# Nanobody substitutions against an HMA domain-containing protein

The binder, a nanobody, covers a stretch of β-sheet on an HMA domain-containing protein, together with a hydrophobic loop between the strands and part of a neighbouring helix. None of these binders has been made or tested, so all structures and binding effects are computed predictions.

Target sequence: MKKTYKIEVDCASCALKMEDATKTVEGVKDACVNFMLQKMTVEFGDGQDDKKVMKAVLKACRKVEDDCEIEF

Starting nanobody: DVQLVESGGGLVQPGGSLRLSCAASGDIGSIPLMGWYRQAPGKQRELVATILSGGTTKYADSVKGRFTISRDNAKNTVYLQMNSLRPEDTAVYYCNAWVEYSADHIDAYWGQGTLVTVSS

Numbering runs sequentially along each chain and follows no antibody scheme.

At the start, the binder's CDR3 lies against the target's strands, reaching Lys2, Thr4, Cys32, Asn34 and Lys39. CDR1 and CDR2 meet the target's loop of Phe35, Met36 and Leu37, while the framework rests on the target's helix at Ala12 and Leu16.

## 1. Histidine 105 to phenylalanine

Per the model, histidine 105 to phenylalanine in CDR3 greatly enhances recognition of the target. The histidine makes no lasting contact, whereas the phenyl ring lies against the target's Lys2, whose long aliphatic stem plausibly suits a nonpolar partner. The binder's Asp107 also gains packing and a salt bridge with that lysine, while its Ala108 gives up a backbone hydrogen bond to it. Phe105 is carried forward.

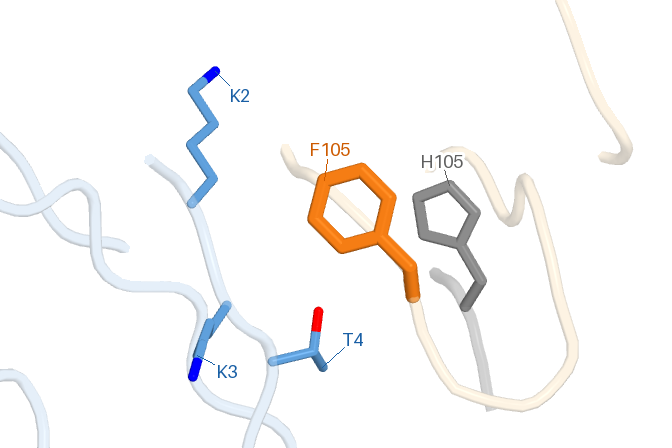
Histidine 105 to phenylalanine, with the old side chain in gray, the new one in orange and the target's Lys2, Lys3 and Thr4 in blue. These views use one predicted model apiece and draw its polar contacts as dashes; a bond that most other predictions lack is treated as absent in the text.

## 2. Isoleucine 106 to tyrosine

With isoleucine 106 to tyrosine in CDR3, predicted affinity rises above that of the best design so far. Both residues form a backbone hydrogen bond to the target's Thr4 and pack against its Thr4 and Lys39. Since the partners are unchanged, the gain may come from the broad ring covering them more fully. Tyr106 is kept.

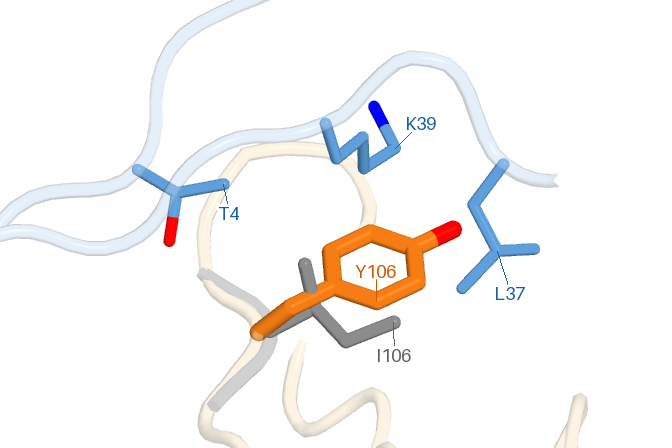
Isoleucine 106 to tyrosine, with the target's Thr4, Leu37 and Lys39.

## 3. Tryptophan 98 to phenylalanine

Tryptophan 98 to phenylalanine is predicted to leave the binder holding the target far less tightly. In CDR3, the tryptophan spans the target's Cys32, Val33, Asn34, Leu37, Lys39, Met40 and Thr41. The mutant cannot be placed reliably on the target, which suggests that a smaller aromatic ring is not enough for this wide patch. Trp98 stays.

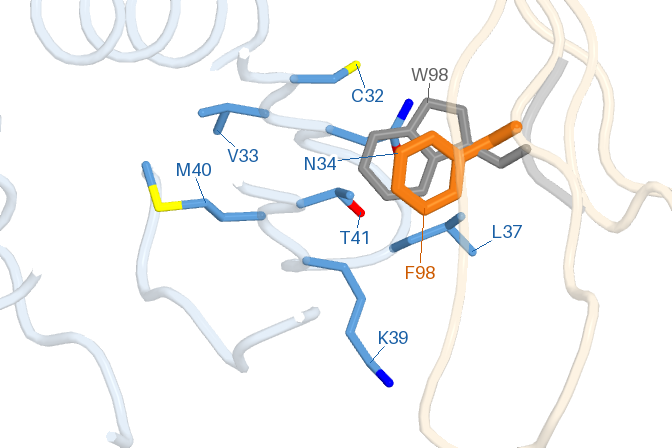
Tryptophan 98 to phenylalanine, with the target's Cys32 to Asn34, Leu37 and Lys39 to Thr41.

## 4. Tryptophan 98 to glutamine

Between tryptophan 98 to glutamine and the best design so far, the predicted binding advantage goes heavily to the latter. Again no dependable binding arrangement emerges. Glutamine can donate a hydrogen bond, as the indole can, but it is flexible and lacks the large flat face that probably matters here. The substitution is dropped.

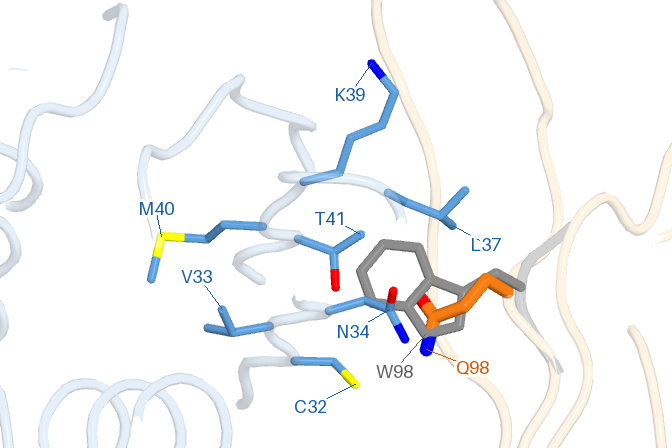
Tryptophan 98 to glutamine, overlaid on the earlier design's pose, with the target's Cys32 to Asn34, Leu37 and Lys39 to Thr41.

## 5. Tyrosine 106 to aspartate

When it comes to tyrosine 106 to aspartate, modelled binding gets much worse. The aspartate keeps the backbone hydrogen bond and the packing partners, and even adds a salt bridge to the target's Lys39. Elsewhere, the binder's Leu33 loses touch with the target's Asn34. A charge pair apparently cannot replace the nonpolar bulk of tyrosine or isoleucine, perhaps because stripping water from a carboxylate is costly. Tyr106 remains.

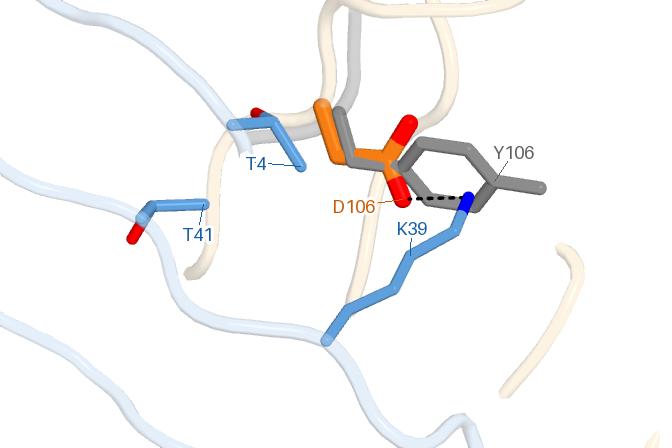
Tyrosine 106 to aspartate, with the target's Thr4, Lys39 and Thr41.

## 6. Leucine 52 to valine, tyrosine 106 to arginine, alanine 108 to serine

Per the model, combining leucine 52 to valine, tyrosine 106 to arginine and alanine 108 to serine severely impairs recognition. The original residues cover the target's Met36, its Thr4 and Lys39, and its Cys32, respectively, but the mutant's placement is too uncertain to read. Arginine could be repelled by that lysine, valine has less reach and serine is more polar. Their effects cannot be separated, and none is kept.

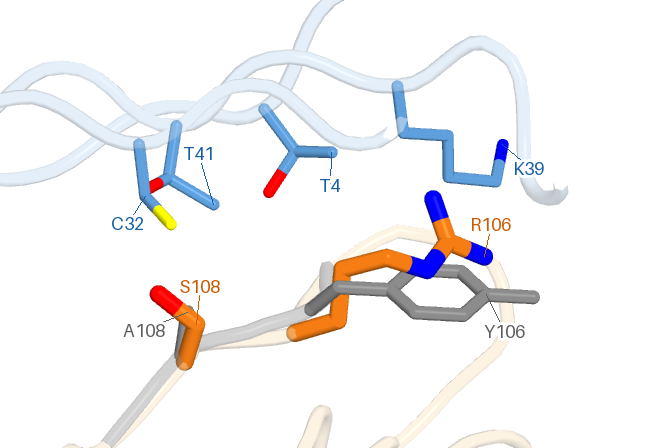
Tyrosine 106 to arginine and alanine 108 to serine, overlaid on the earlier design's pose, with the target's Thr4, Cys32, Lys39 and Thr41.

## 7. Leucine 33 to asparagine

With leucine 33 to asparagine in CDR1, predicted affinity sinks far below that of the best design so far. Leucine rests on the target's Asn34, Met36 and Leu37. Asparagine holds no stable contact, and the binder shifts on the target. A polar amide may be unwelcome beside this greasy loop, so the drop need not reflect the lost packing alone. Leu33 is retained.

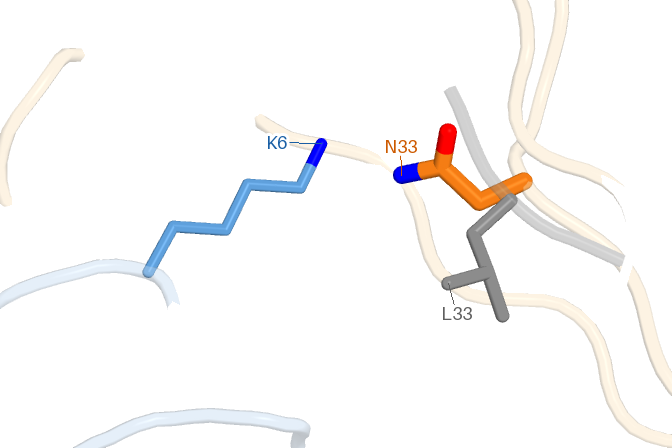
Leucine 33 to asparagine, with the old binder overlaid on the new pose and the target's Lys6 drawn.

## 8. Aspartate 104 to glycine

Aspartate 104 to glycine is expected to leave the binder attached much less tightly. The aspartate only grazes the target's Thr4, and the glycine only grazes its Thr4 and Lys39. However, the binder's Phe105 comes off the target's Lys2, while its Tyr106 picks up the target's Leu37. Glycine may loosen CDR3 and unseat the neighbouring ring. Asp104 stays.

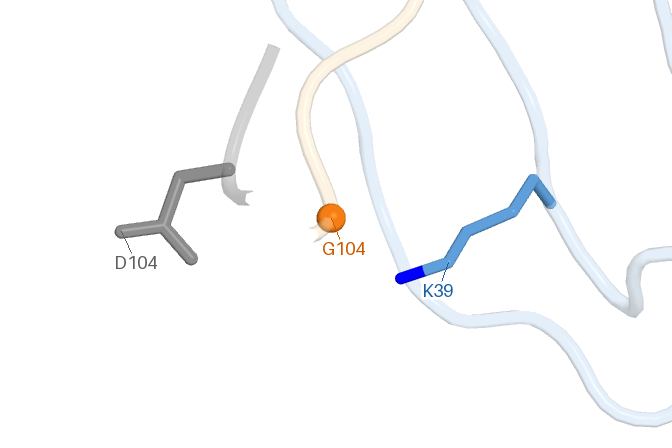
Aspartate 104 to glycine, with the target's Lys39.

## 9. Asparagine 96 to tyrosine

Comparing asparagine 96 to tyrosine with the best design so far, predicted binding strongly favors the existing design. At the base of CDR3, asparagine just brushes the target's Cys32. Tyrosine extends to the target's Val33 and Asn34 too, without packing firmly, and the binder's Leu33 loses its contact with that Asn34. The ring may crowd the interface, though these small changes hardly explain so large a drop. Asn96 remains.

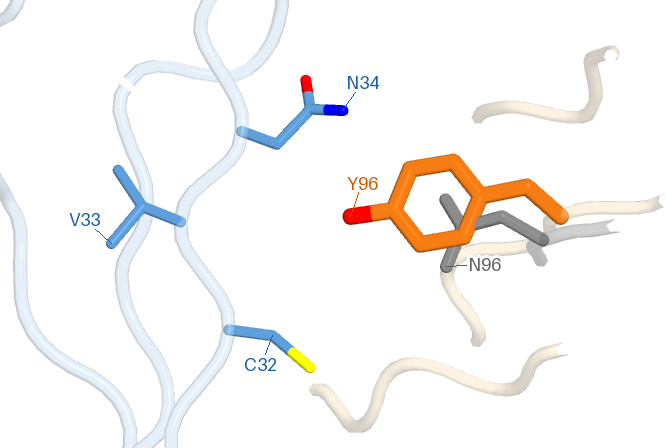
Asparagine 96 to tyrosine, with the target's Cys32, Val33 and Asn34.

## 10. Phenylalanine 105 to valine

As for phenylalanine 105 to valine, computed binding gets worse. Valine gives up the packing on the target's Lys2 and only skims its Thr4. The binder's Asp104 gains a salt bridge with the target's Lys39, and its Tyr106 reaches the target's Leu37, but these do not compensate. Taken with the original histidine, this suggests that the position needs both reach and nonpolar character. Phe105 stays.

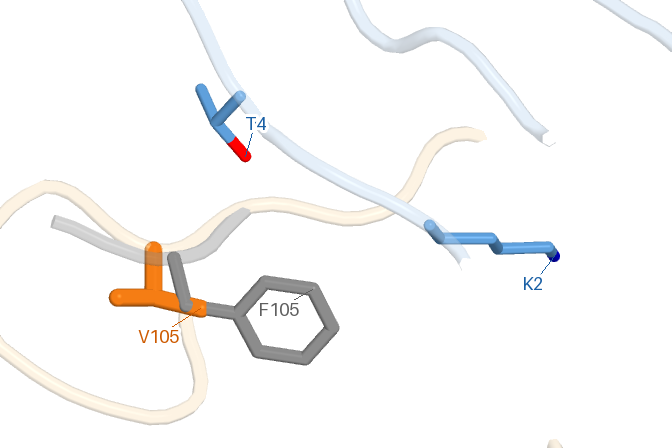
Phenylalanine 105 to valine, with the target's Lys2 and Thr4.

## 11. Proline 32 to alanine

Per the model, proline 32 to alanine in CDR1 enhances recognition of the target. Either residue makes only glancing contact with the target's Leu37, so the contacts do not explain the gain. Removing proline's backbone constraint might let CDR1 settle more comfortably. Ala32 joins Phe105 and Tyr106 in the best design so far.

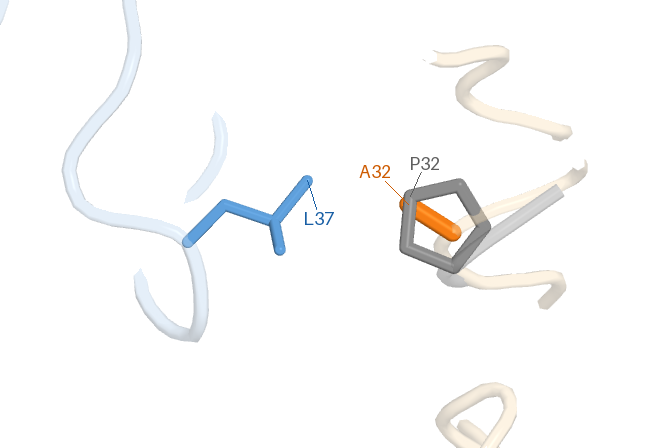
Proline 32 to alanine, with the target's Leu37.

## 12. Isoleucine 28 to valine

With isoleucine 28 to valine, predicted affinity stays about level with the best design so far. Neither residue has a lasting contact with the target, so trimming a methyl group from this part of CDR1 understandably does little. The substitution is not adopted.

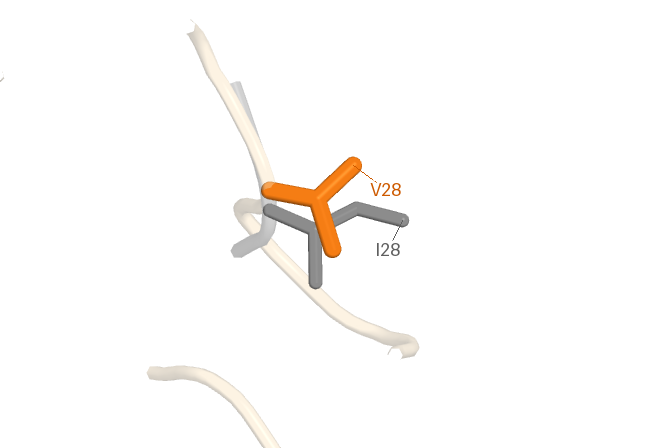
Isoleucine 28 to valine, with no target residue near enough to be drawn.

## 13. Lysine 58 to arginine, phenylalanine 105 to glycine, tyrosine 106 to isoleucine

Together, lysine 58 to arginine, phenylalanine 105 to glycine and tyrosine 106 to isoleucine are predicted to leave the binder gripping far less tightly. No trustworthy complex emerges. The CDR2 lysine normally lies on the target's Phe35 and Met36, while the CDR3 rings cover its Lys2, Thr4 and Lys39. Removing both rings is a likely cause, given the earlier single substitutions, but arginine's part is unknown. None is carried forward.

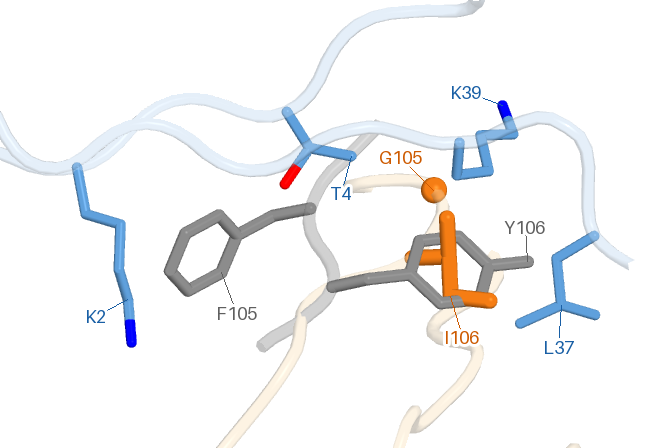
Tyrosine 106 to isoleucine and phenylalanine 105 to glycine, with the target's Lys2, Thr4, Leu37 and Lys39.

## 14. Leucine 33 to glycine

Leucine 33 to glycine against the best design so far is roughly a tie in predicted binding. Glycine loses the packing on the target's Asn34, Met36 and Leu37, but the binder's Leu52 now touches that Leu37 and may partly compensate. The leucine's contacts thus look dispensable, and asparagine's cost more likely comes from its polar group, although that mutant still had the binder's Pro32. Leu33 is left in place.

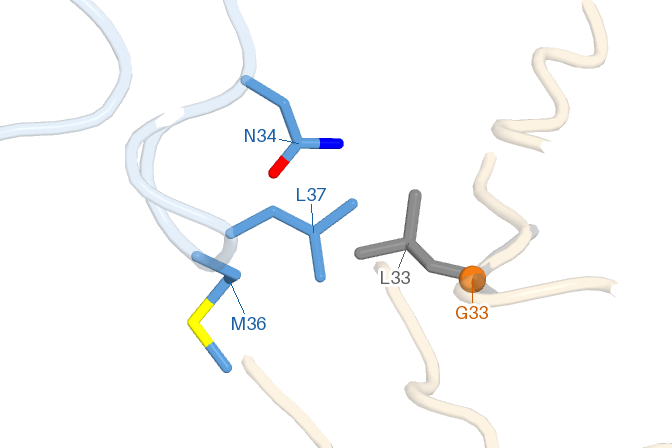
Leucine 33 to glycine, with the target's Asn34, Met36 and Leu37.

## 15. Leucine 33 to phenylalanine, tyrosine 106 to histidine, aspartate 107 to glutamate

When leucine 33 to phenylalanine, tyrosine 106 to histidine and aspartate 107 to glutamate come together, modelled binding gets much worse. Phenylalanine keeps leucine's partners, and glutamate keeps the packing and salt bridge with the target's Lys2. Histidine retains the backbone bond to the target's Thr4 and adds a hydrogen bond to its Lys39, but stops packing on the threonine. That echoes the cost of aspartate at this position, though no substitution is isolated. All are discarded.

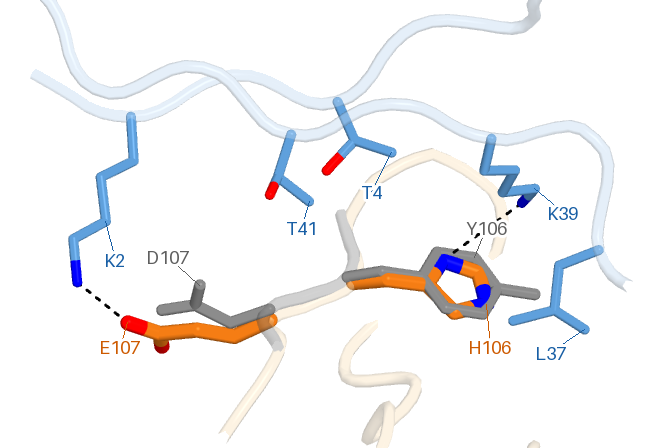
Tyrosine 106 to histidine and aspartate 107 to glutamate, with the target's Lys2, Thr4, Leu37, Lys39 and Thr41.

## 16. Leucine 33 to methionine, threonine 50 to tyrosine, asparagine 96 to serine

Per the model, leucine 33 to methionine with threonine 50 to tyrosine and asparagine 96 to serine sharply impairs recognition. Methionine keeps only the target's Asn34, while the new CDR2 tyrosine packs on its Met36, which threonine merely brushes. Serine loses asparagine's light contacts. The binder's Tyr106 gains the target's Leu37, but its Trp98 loses the target's Met40. Reshuffling around the tryptophan may be responsible, and the set is dropped.

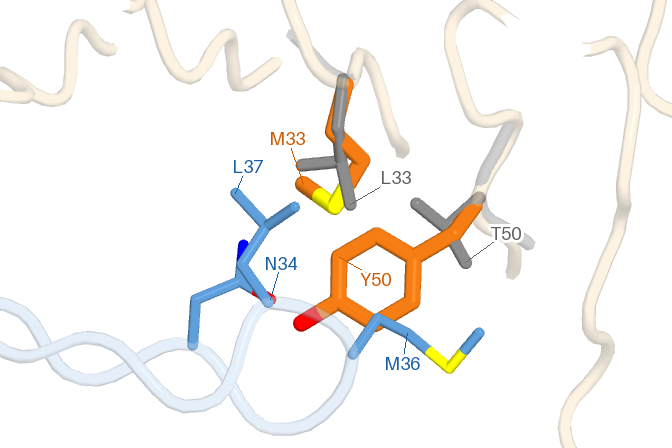
Leucine 33 to methionine and threonine 50 to tyrosine, with the target's Asn34, Met36 and Leu37.

## 17. Leucine 52 to methionine, lysine 58 to leucine, aspartate 107 to tryptophan

With leucine 52 to methionine, lysine 58 to leucine and aspartate 107 to tryptophan, predicted affinity rises above that of the best design so far. In CDR2, methionine still meets the target's Met36, and leucine covers its Phe35 and Met36 without lysine's charge. Tryptophan gives up the salt bridge but packs on the target's Lys2, Thr41, Val42 and Glu43. The binder's Leu33 loses the target's Asn34. Broader nonpolar coverage probably helps, though the credit cannot be divided. The whole set is carried forward.

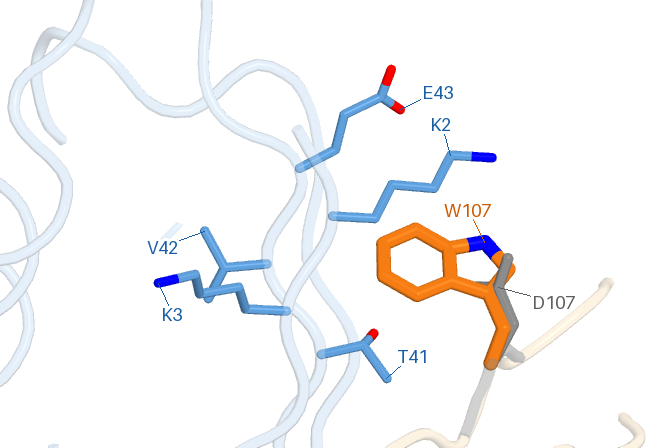
Aspartate 107 to tryptophan, with the target's Lys2, Lys3, Thr41, Val42 and Glu43.

## 18. Tryptophan 98 to leucine

Tryptophan 98 to leucine is predicted to leave the binder holding on far less tightly. Of the tryptophan's wide footprint, leucine keeps only the target's Asn34 and Leu37, and the binder's framework Trp110 also comes away from the target's Cys32. As with phenylalanine and glutamine, the side chain seems too small for the patch. Trp98 stays.

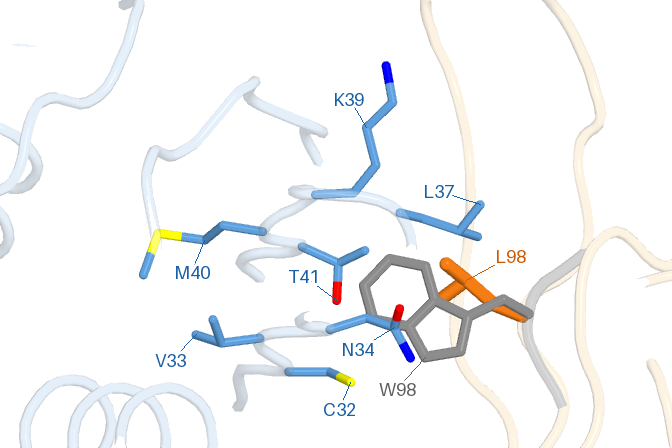
Tryptophan 98 to leucine, with the target's Cys32 to Asn34, Leu37 and Lys39 to Thr41.

## The resulting design

The best design overall is mutant 17, which differs from the start by Ala32, Met52, Leu58, Phe105, Tyr106 and Trp107. It is predicted to bind far better than the starting nanobody, with a confidently modelled interface.

Final sequence: DVQLVESGGGLVQPGGSLRLSCAASGDIGSIALMGWYRQAPGKQRELVATIMSGGTTLYADSVKGRFTISRDNAKNTVYLQMNSLRPEDTAVYYCNAWVEYSADFYWAYWGQGTLVTVSS

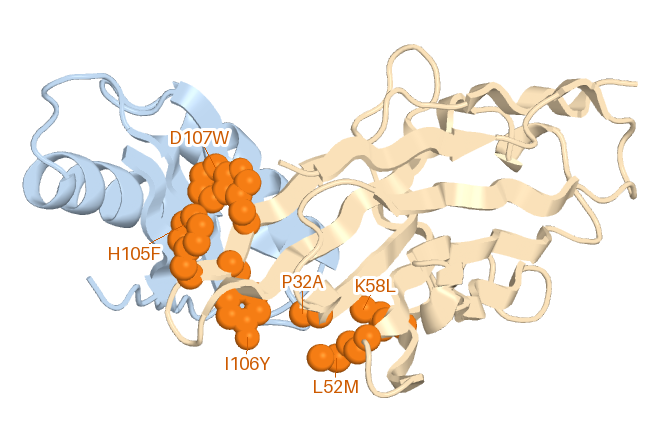
The final complex, with the target in pale blue, the binder in pale orange and the side chains that differ from the start as orange spheres.

## What this target wants

The predictions favor large aromatic side chains in CDR3, laid across the target's strands. The binder's Trp98 is central, and neither phenylalanine, glutamine nor leucine replaces it. Its Phe105 suits the target's Lys2, and its Tyr106 covers the target's Thr4 and Lys39 while keeping a backbone hydrogen bond.

The binder's Trp107 extends this coverage, and its Met52 and Leu58 offer nonpolar partners to the target's Phe35 and Met36, though these three are supported only as a set. In CDR1, alanine is favored over proline at position 32. The framework's Tyr37, Leu47 and Trp110, never varied here, rest on the target's Leu16, Ala12 and Cys32, respectively.

On the binder, the predictions argue against shrinking the CDR3 rings, and against asparagine at 33, tyrosine at 96 or glycine at 104. They also discourage trading packing for charge pairs: although the target presents lysines, the mutants that gain a salt bridge to its Lys39 are both predicted to bind less well.